Interviewer: What is the target, and where does the binder sit on it?

Designer: It is a bacterial HEPN domain-containing protein. The site is a mostly helical surface where leucines, a valine and several prolines lie beside charged and polar residues. The binder is an 81-residue minibinder that meets it with two helices. All the structures and binding effects we discuss are computed predictions, not measurements.

Interviewer: The target sequence is: MASAEDARYRLGLAEGFLAEAREDLALRRWRSCADNSQLGVENAAKSALALLGPVGRTHDPADLLRQALLNNRFSPPLVPQVTRLSELASQLGWDVHMASDYGDEIGRRTPWEIFDESAADQALHLAEEGVEVARDVVGGFR

The starting binder is: SIPEIKRQKAIIHAQLMGVFKQIESVLKQMQAAKKKGGKDGKARYKALAKIRRKLRAVADRLARKWAGLNEEQEKAEAALQ

Here is the predicted structure of the unmutated complex.
């Protein structure tokens, strides 16, 4: 009961960030698109974790999903989807969020120099798949 | 029979977990190839990505087979009531 409600709430957060990422791309806001895409995937991954119980503060939900898979916390029909979600969360991980805020401090590149249209488009594509997968996982959980 | 269905479900579940472990191993190799970079790193990354996609397709098929067997089991159990 509480787990399913928490999962749907987190999925709603993921969908909200995805919607903002889409708008950012359309407005040619590459940095913001990538940042919102990362937040979309992060919350998508957390929505799947929420099905298993309270989700703590983490910026590495991919590792927690992987641990849950290794511990047989998901039924076999969900294993391929949760595996994919973990992959997406790793590809669009916390390092993207840090780069979107702080850039490359060693190389002295600002976030707006790091993220171009191609990077934003790829991040959005990953986020769209991540949220879609999370919808399927949350909707198919029994 | 219900015992036979349960036995087949267990076999498929074990196969699925084996495929998941293979996918995890491929992901580690992909991360190493990405870190190494260069022409060889990029080529290896692409080859590993293709293997991963094939492994995911196998996992999808196993998951569907398990689900089908589970439906058969539920129907058989309901018929006994």
């Amino acid at each position: 009961m509480a787990s399913a409600e928490d999962a749907r709430y987190r999925l709603g957060l993921a969908e909200g960030f995805l919607a903002e990422a889409r708008e950012d791309l359309a407005l040619r806001r590459w940095r913001s698109c990538a940042d919102n895409s990362q937040l979309g995937v992060e919350n998508a991954a957390k929505s799947a974790l929420a099905l298993l119980g309270p989700v703590g503060r983490t910026h590495d939900p991919a590792d927690l999903l992987r641990q849950a898979l290794l511990n047989n916390r998901f039924s076999p029909p969900l294993v391929p989807q949760v595996t994919r979600l973990s992959e997406l969360a790793s590809q669009l991980g916390w390092d993207v969020h840090m780069a979107s805020d702080y850039g490359d401090e060693i190389g002295r590149r600002t976030p707006w120099e790091i993220f171009d249209e191609s990077a934003a488009d790829q991040a959005l594509h990953l986020a769209e798949e991540g949220v879609e997968v999370a919808r399927d996982v949350v909707g198919g959980f029994r | 029979s219900i015992p036979e269905i349960k036995r087949q479900k267990a076999i498929i579940h074990a196969q699925l977990m084996g495929v998941f472990k293979q996918i995890e191993s491929v992901l580690k190799q992909m991360q190493a190839a990405k870190k190494k970079g260069g022409k060889d790193g990029k080529a290896r990354y692409k080859a590993l990505a293709k293997i991963r996609r094939k492994l995911r397709a196998v996992a999808d098929r196993l998951a569907r087979k398990w689900a089908g067997l589970n439906e058969e089991q539920e129907k058989a159990e309901a018929a006994l009531q």

Each mutant is built on the best design so far, the reference, and compared with it. What does the binder swap R52S do?

Designer: Predicted binding is greatly improved. On binder helix 2, R52 forms a salt bridge with target E87 but also sits near the positive target R84. Serine keeps a link to E87 through a hydrogen bond, and probably helps by removing the repulsion. Binder K34 also gains a salt bridge to target D95 and a hydrogen bond to the backbone of target Q91. This mutant becomes the reference.

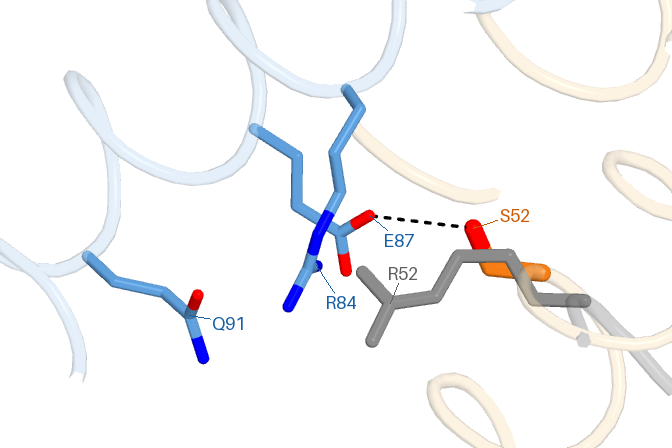
R52S is shown near target R84, E87 and Q91, with the old side chain gray, the new one orange and target residues blue. Here and below, any dashes link polar atoms that lie close in one sampled model; a bond that most other predictions lack is treated as absent in the text.

Interviewer: How about L16Y/D60P?

Designer: It sharply reduces predicted binding. In the reference, L16 on helix 1 rests against target P76 and V79, while D60 on helix 2 grazes target P80. The mutant cannot be placed reliably. Tyrosine may be too bulky, or proline may disrupt the helix, but the effects cannot be separated.

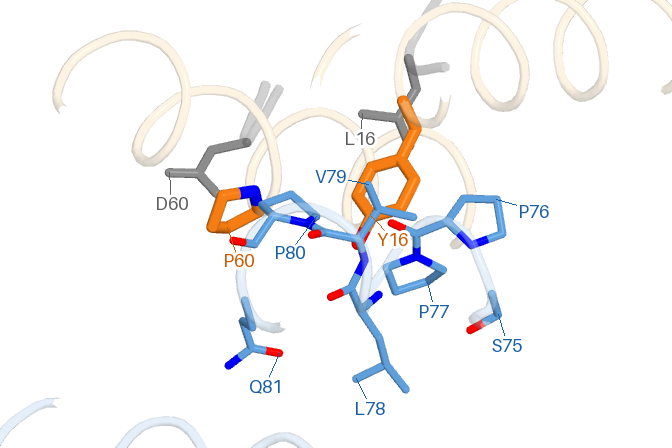
L16Y/D60P is laid onto the reference pose beside target P76, V79 and P80.

Interviewer: What happens with R56K?

Designer: Predicted binding is greatly reduced. R56 on helix 2 lies against target R84 despite their like charges, and with lysine there is no dependable bound arrangement. Keeping the charge is evidently not enough; arginine's flat end may offer packing that lysine lacks.

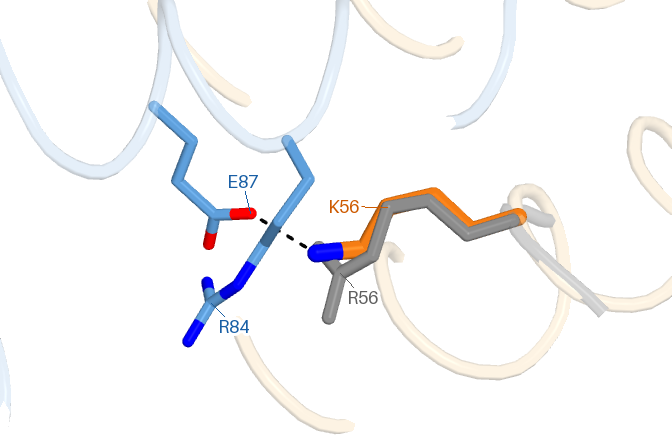
R56K appears with target R84 and E87.

Interviewer: And Q31Y/K34R, on helix 1?

Designer: That pair reduces predicted binding. Q31 brushes target S90, whereas tyrosine finds no lasting partner. K34 hydrogen-bonds to the backbone of target S90 and Q91 and pairs with target D95, but arginine only skims Q91. Losing those polar links is a plausible cause, though the tyrosine may contribute.

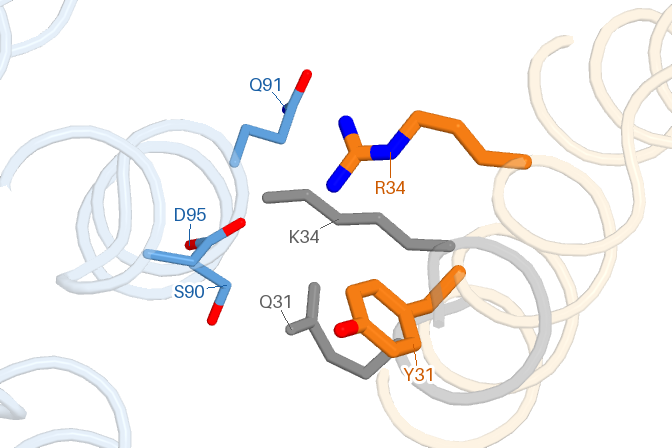
Q31Y/K34R is drawn with target S90, Q91 and D95.

Interviewer: What comes of I23V/L27F?

Designer: Predicted binding is essentially unchanged, so the reference stays. On helix 1, the shorter valine loosens I23's contact with target T83, while phenylalanine extends L27's contact with target E87 to S90 and Q91. Binder F20 loses target R66, and binder K34 loses its bonds to target Q91 and D95. The gains and losses may cancel.

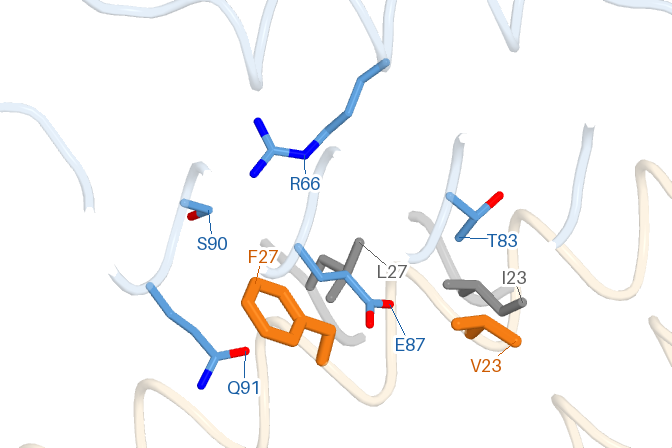
I23V/L27F is shown among target R66, T83, E87, S90 and Q91.

Interviewer: How does W66I fare?

Designer: There is a large reduction in predicted binding. W66 on helix 2 covers target P76 and P77, and the isoleucine mutant has no trustworthy pose. Proline rings stack well on aromatic faces, so a smaller, branched side chain probably cannot replace the tryptophan's broad surface.

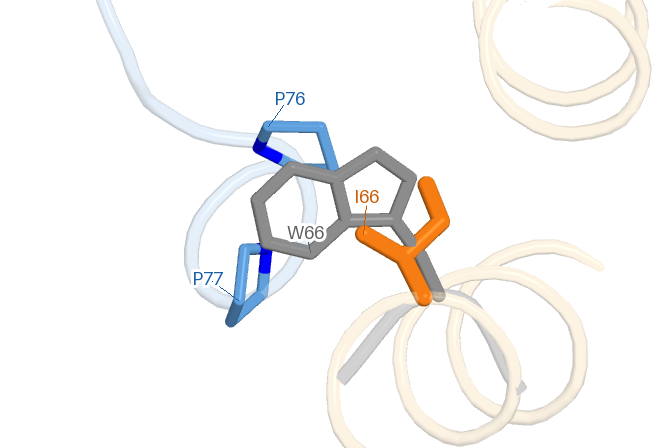
W66I is overlaid on the reference pose at target P76 and P77.

Interviewer: What about Q31N?

Designer: It leaves predicted binding about unchanged. Both amides make only glancing contact with target S90, so shortening the side chain seems to cost little.

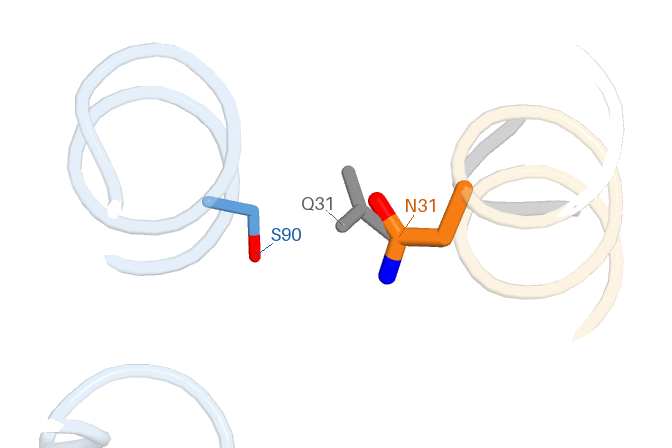
Q31N is shown beside target S90.

Interviewer: And Q31K/D60N?

Designer: Again, predicted binding is much the same. Lysine trades the faint contact with target S90 for a place near the positive target R66, while asparagine settles more closely against target P80 than aspartate does. A small penalty may offset a small gain, or neither may matter. Neither swap is kept.

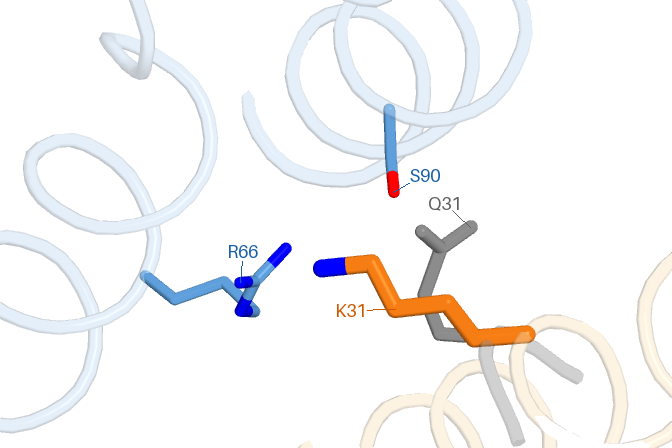
Q31K appears with target R66 and S90.

Interviewer: What does L27K/R56I do?

Designer: Predicted binding is strongly reduced. In the reference, L27 leans on target E87 and R56 on target R84. Lysine might in principle pair with that glutamate, and isoleucine removes a like charge, but the mutant's placement is too uncertain for contacts to explain the loss or assign it to either swap.

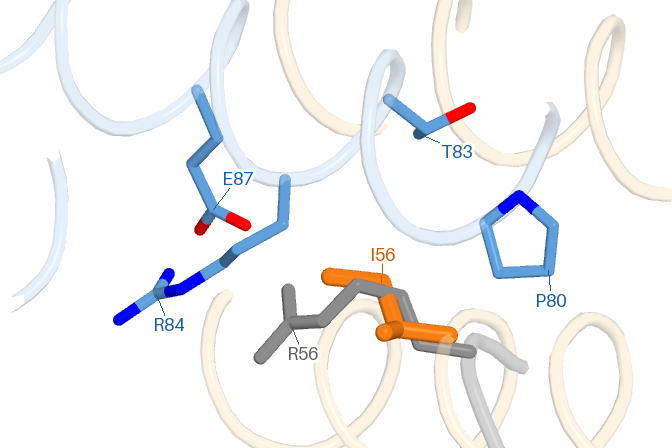
R56I is laid onto the reference pose near target P80, T83, R84 and E87.

Interviewer: How about E24F/R56H?

Designer: Predicted binding is improved, and both swaps join R52S in the reference. E24 on helix 1 touches target L70 and forms a salt bridge with target R66; phenylalanine instead lies against target R66, T83 and S86. H56 keeps the contact with target R84 and adds a hydrogen bond to target E87. Being mostly neutral, histidine probably sits more comfortably beside R84. The gain comes even though binder K34 loses its bonds to target Q91 and D95, and this comparison alone cannot divide the credit.

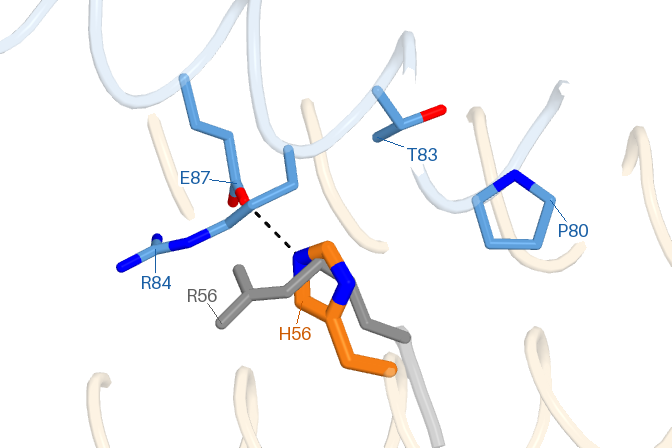
R56H is drawn with target P80, T83, R84 and E87.

Interviewer: What happens with H56R, leaving F24 in place?

Designer: It greatly reduces predicted binding. Arginine still touches target R84 and replaces the hydrogen bond to target E87 with a salt bridge, but it puts positive charge beside R84 again. This single swap shows that histidine matters in this background. As at binder position 52, a salt bridge to E87 appears not to make up for the neighboring repulsion.

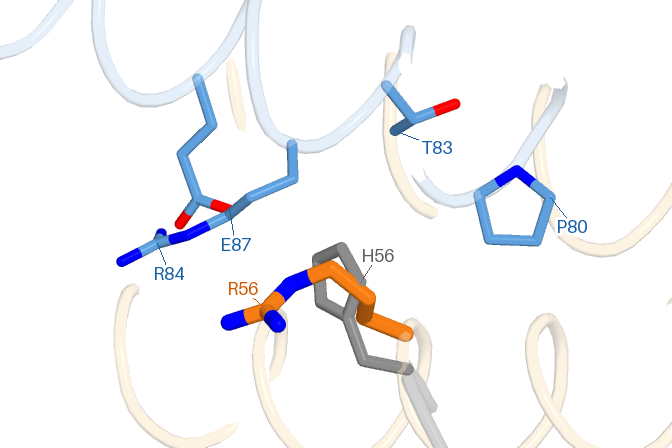
H56R is shown against target P80, T83, R84 and E87.

Interviewer: And F20V/K28D?

Designer: Predicted binding is much improved, making this the new reference. On helix 1, F20 spans target R66, L69, L70 and T83, whereas valine only skims target V79 and T83. Meanwhile binder M17 reaches target L70 and binder F24 reaches target L69, so the smaller residue may make room for its neighbors. K28 has no stable partner, but aspartate forms a salt bridge with target R66. Repacking, charge matching or both could explain the gain.

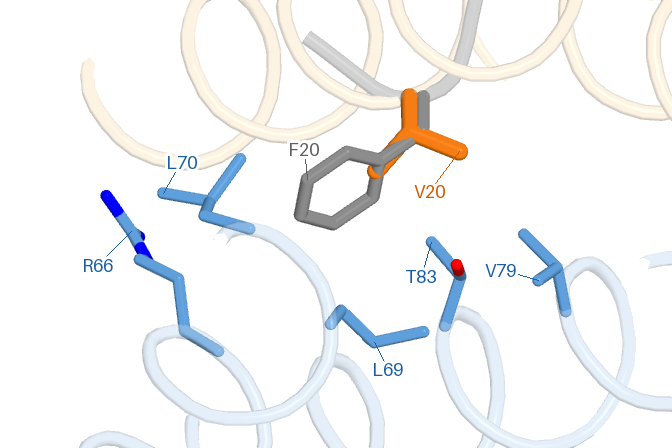
F20V appears among target R66, L69, L70, V79 and T83.

Interviewer: What comes of H13Q/D60N?

Designer: Predicted binding is effectively unchanged, and neither swap carries forward. Glutamine on helix 1 rests against target P76 as histidine does, and N60 again firms up a marginal contact with target P80. Neither difference seems to count for much.

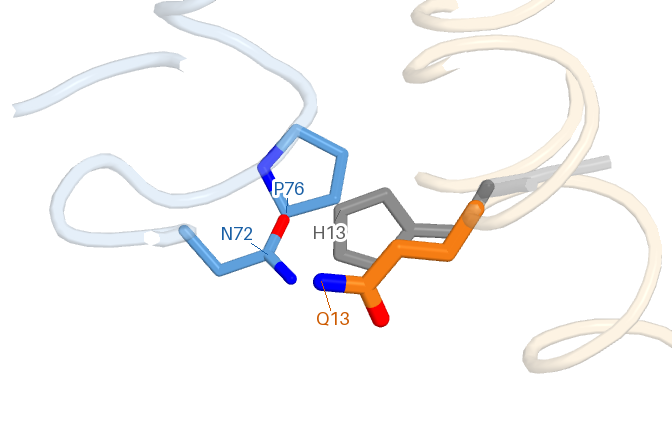
H13Q is shown near target N72 and P76.

Interviewer: How does L16P/Y45F fare?

Designer: The pair reduces predicted binding severely. Proline gives up L16's hold on target P76 and V79 and may distort helix 1. On helix 2, phenylalanine lacks Y45's hydroxyl, so a hydrogen bond to target Q91 fades to a light touch. Either loss could be responsible, and a new contact between binder M17 and target N72 does not compensate.

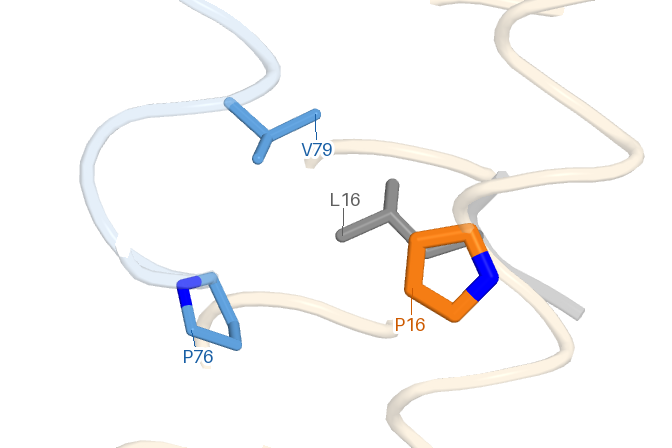
L16P is drawn beside target P76 and V79.

Interviewer: What about L16W/A63I?

Designer: Predicted binding is greatly reduced. Tryptophan keeps L16's contact with target P76 but loses V79, while isoleucine on helix 2 meets target P80 as alanine does. Binder H13, H56 and A59 lose their contacts with target P76, T83 and P80, respectively. That suggests the added bulk, from one swap or both, props the surfaces apart.

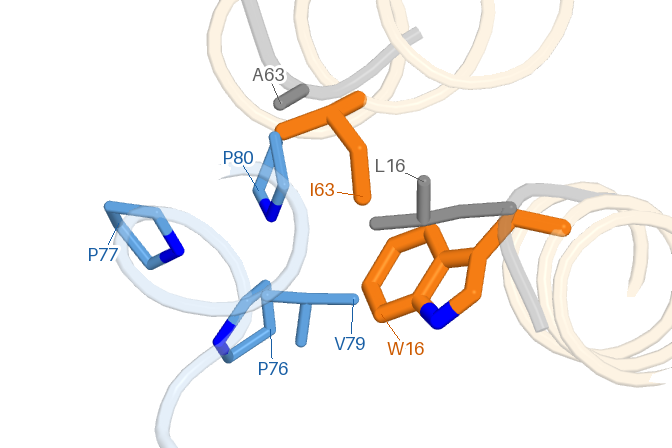
L16W/A63I is shown with target P76, P77, V79 and P80.

Interviewer: And I23L?

Designer: Predicted binding stays roughly unchanged, so isoleucine remains. It touches target T83 and E87, while leucine reaches only T83, and binder S52 loses its hydrogen bond to E87. That tolerance fits the idea that serine helps mainly by replacing arginine.

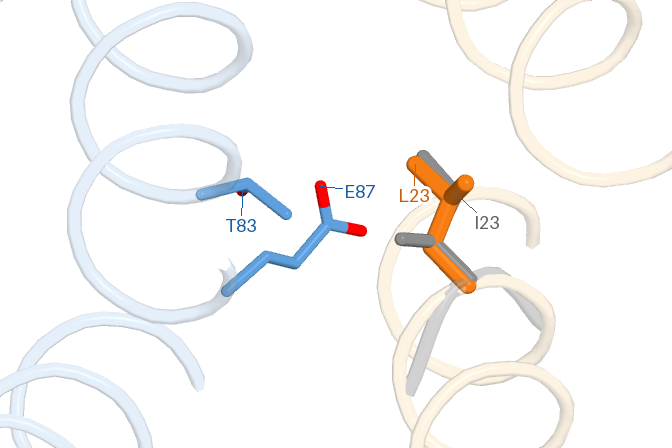
I23L appears next to target T83 and E87.

Interviewer: What does L16W/Q31H do?

Designer: It reduces predicted binding. Here tryptophan keeps target P76 and V79 and adds P80. Q31, which in this reference hydrogen-bonds to the backbone of target S90, becomes a histidine that merely grazes it. Binder I23 comes away from target T83, and binder Y45 and S52 lose their hydrogen bonds to target Q91 and E87. The larger ring may gain local contact at the expense of the wider fit, though histidine could share the blame.

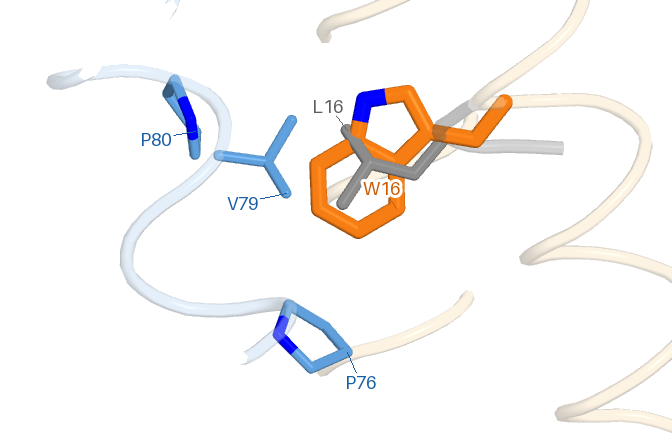
L16W is drawn with target P76, V79 and P80.

Interviewer: Which design ranks best overall?

Designer: The one carrying F20V/E24F/K28D/R52S/R56H. Its predicted binding is greatly improved over the start, and its interface is modelled with confidence.

Its sequence is: SIPEIKRQKAIIHAQLMGVVKQIFSVLDQMQAAKKKGGKDGKARYKALAKISRKLHAVADRLARKWAGLNEEQEKAEAALQ

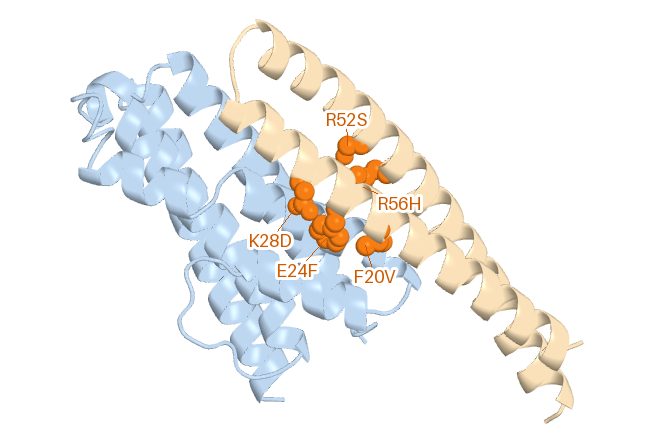
The whole final complex has the target in pale blue, the binder in pale orange and the side chains that differ from the start as orange spheres.

Interviewer: So what does this target want from a binder?

Designer: Around target P76, P77, V79 and P80, the predictions favor a close nonpolar fit: a broad aromatic at binder position 66, leucine at 16 and small residues such as A59 and A63. Every mutant that replaces L16 has reduced predicted binding, though each carries a second swap.

Near target R66, L69 and L70, they favor binder F24 with a small V20 and an acidic D28, while M17 and K21 lie against target L70. The support is for that combination, since none of those swaps is compared alone.

Beside target R84 and E87, they favor largely uncharged hydrogen bonders, serine at binder position 52 and histidine at 56, both backed by single swaps. Binder I23 and L27 add nonpolar packing, and Q31 and Y45 hydrogen-bond to target S90 and Q91. Binder positions 13, 23, 31 and 60 tolerate modest changes.

The predictions argue against positive charge beside target R84, even when it brings a salt bridge, and against giving up binder W66. Less certainly, they also disfavor extra bulk facing the target's prolines and proline within the binder's helices.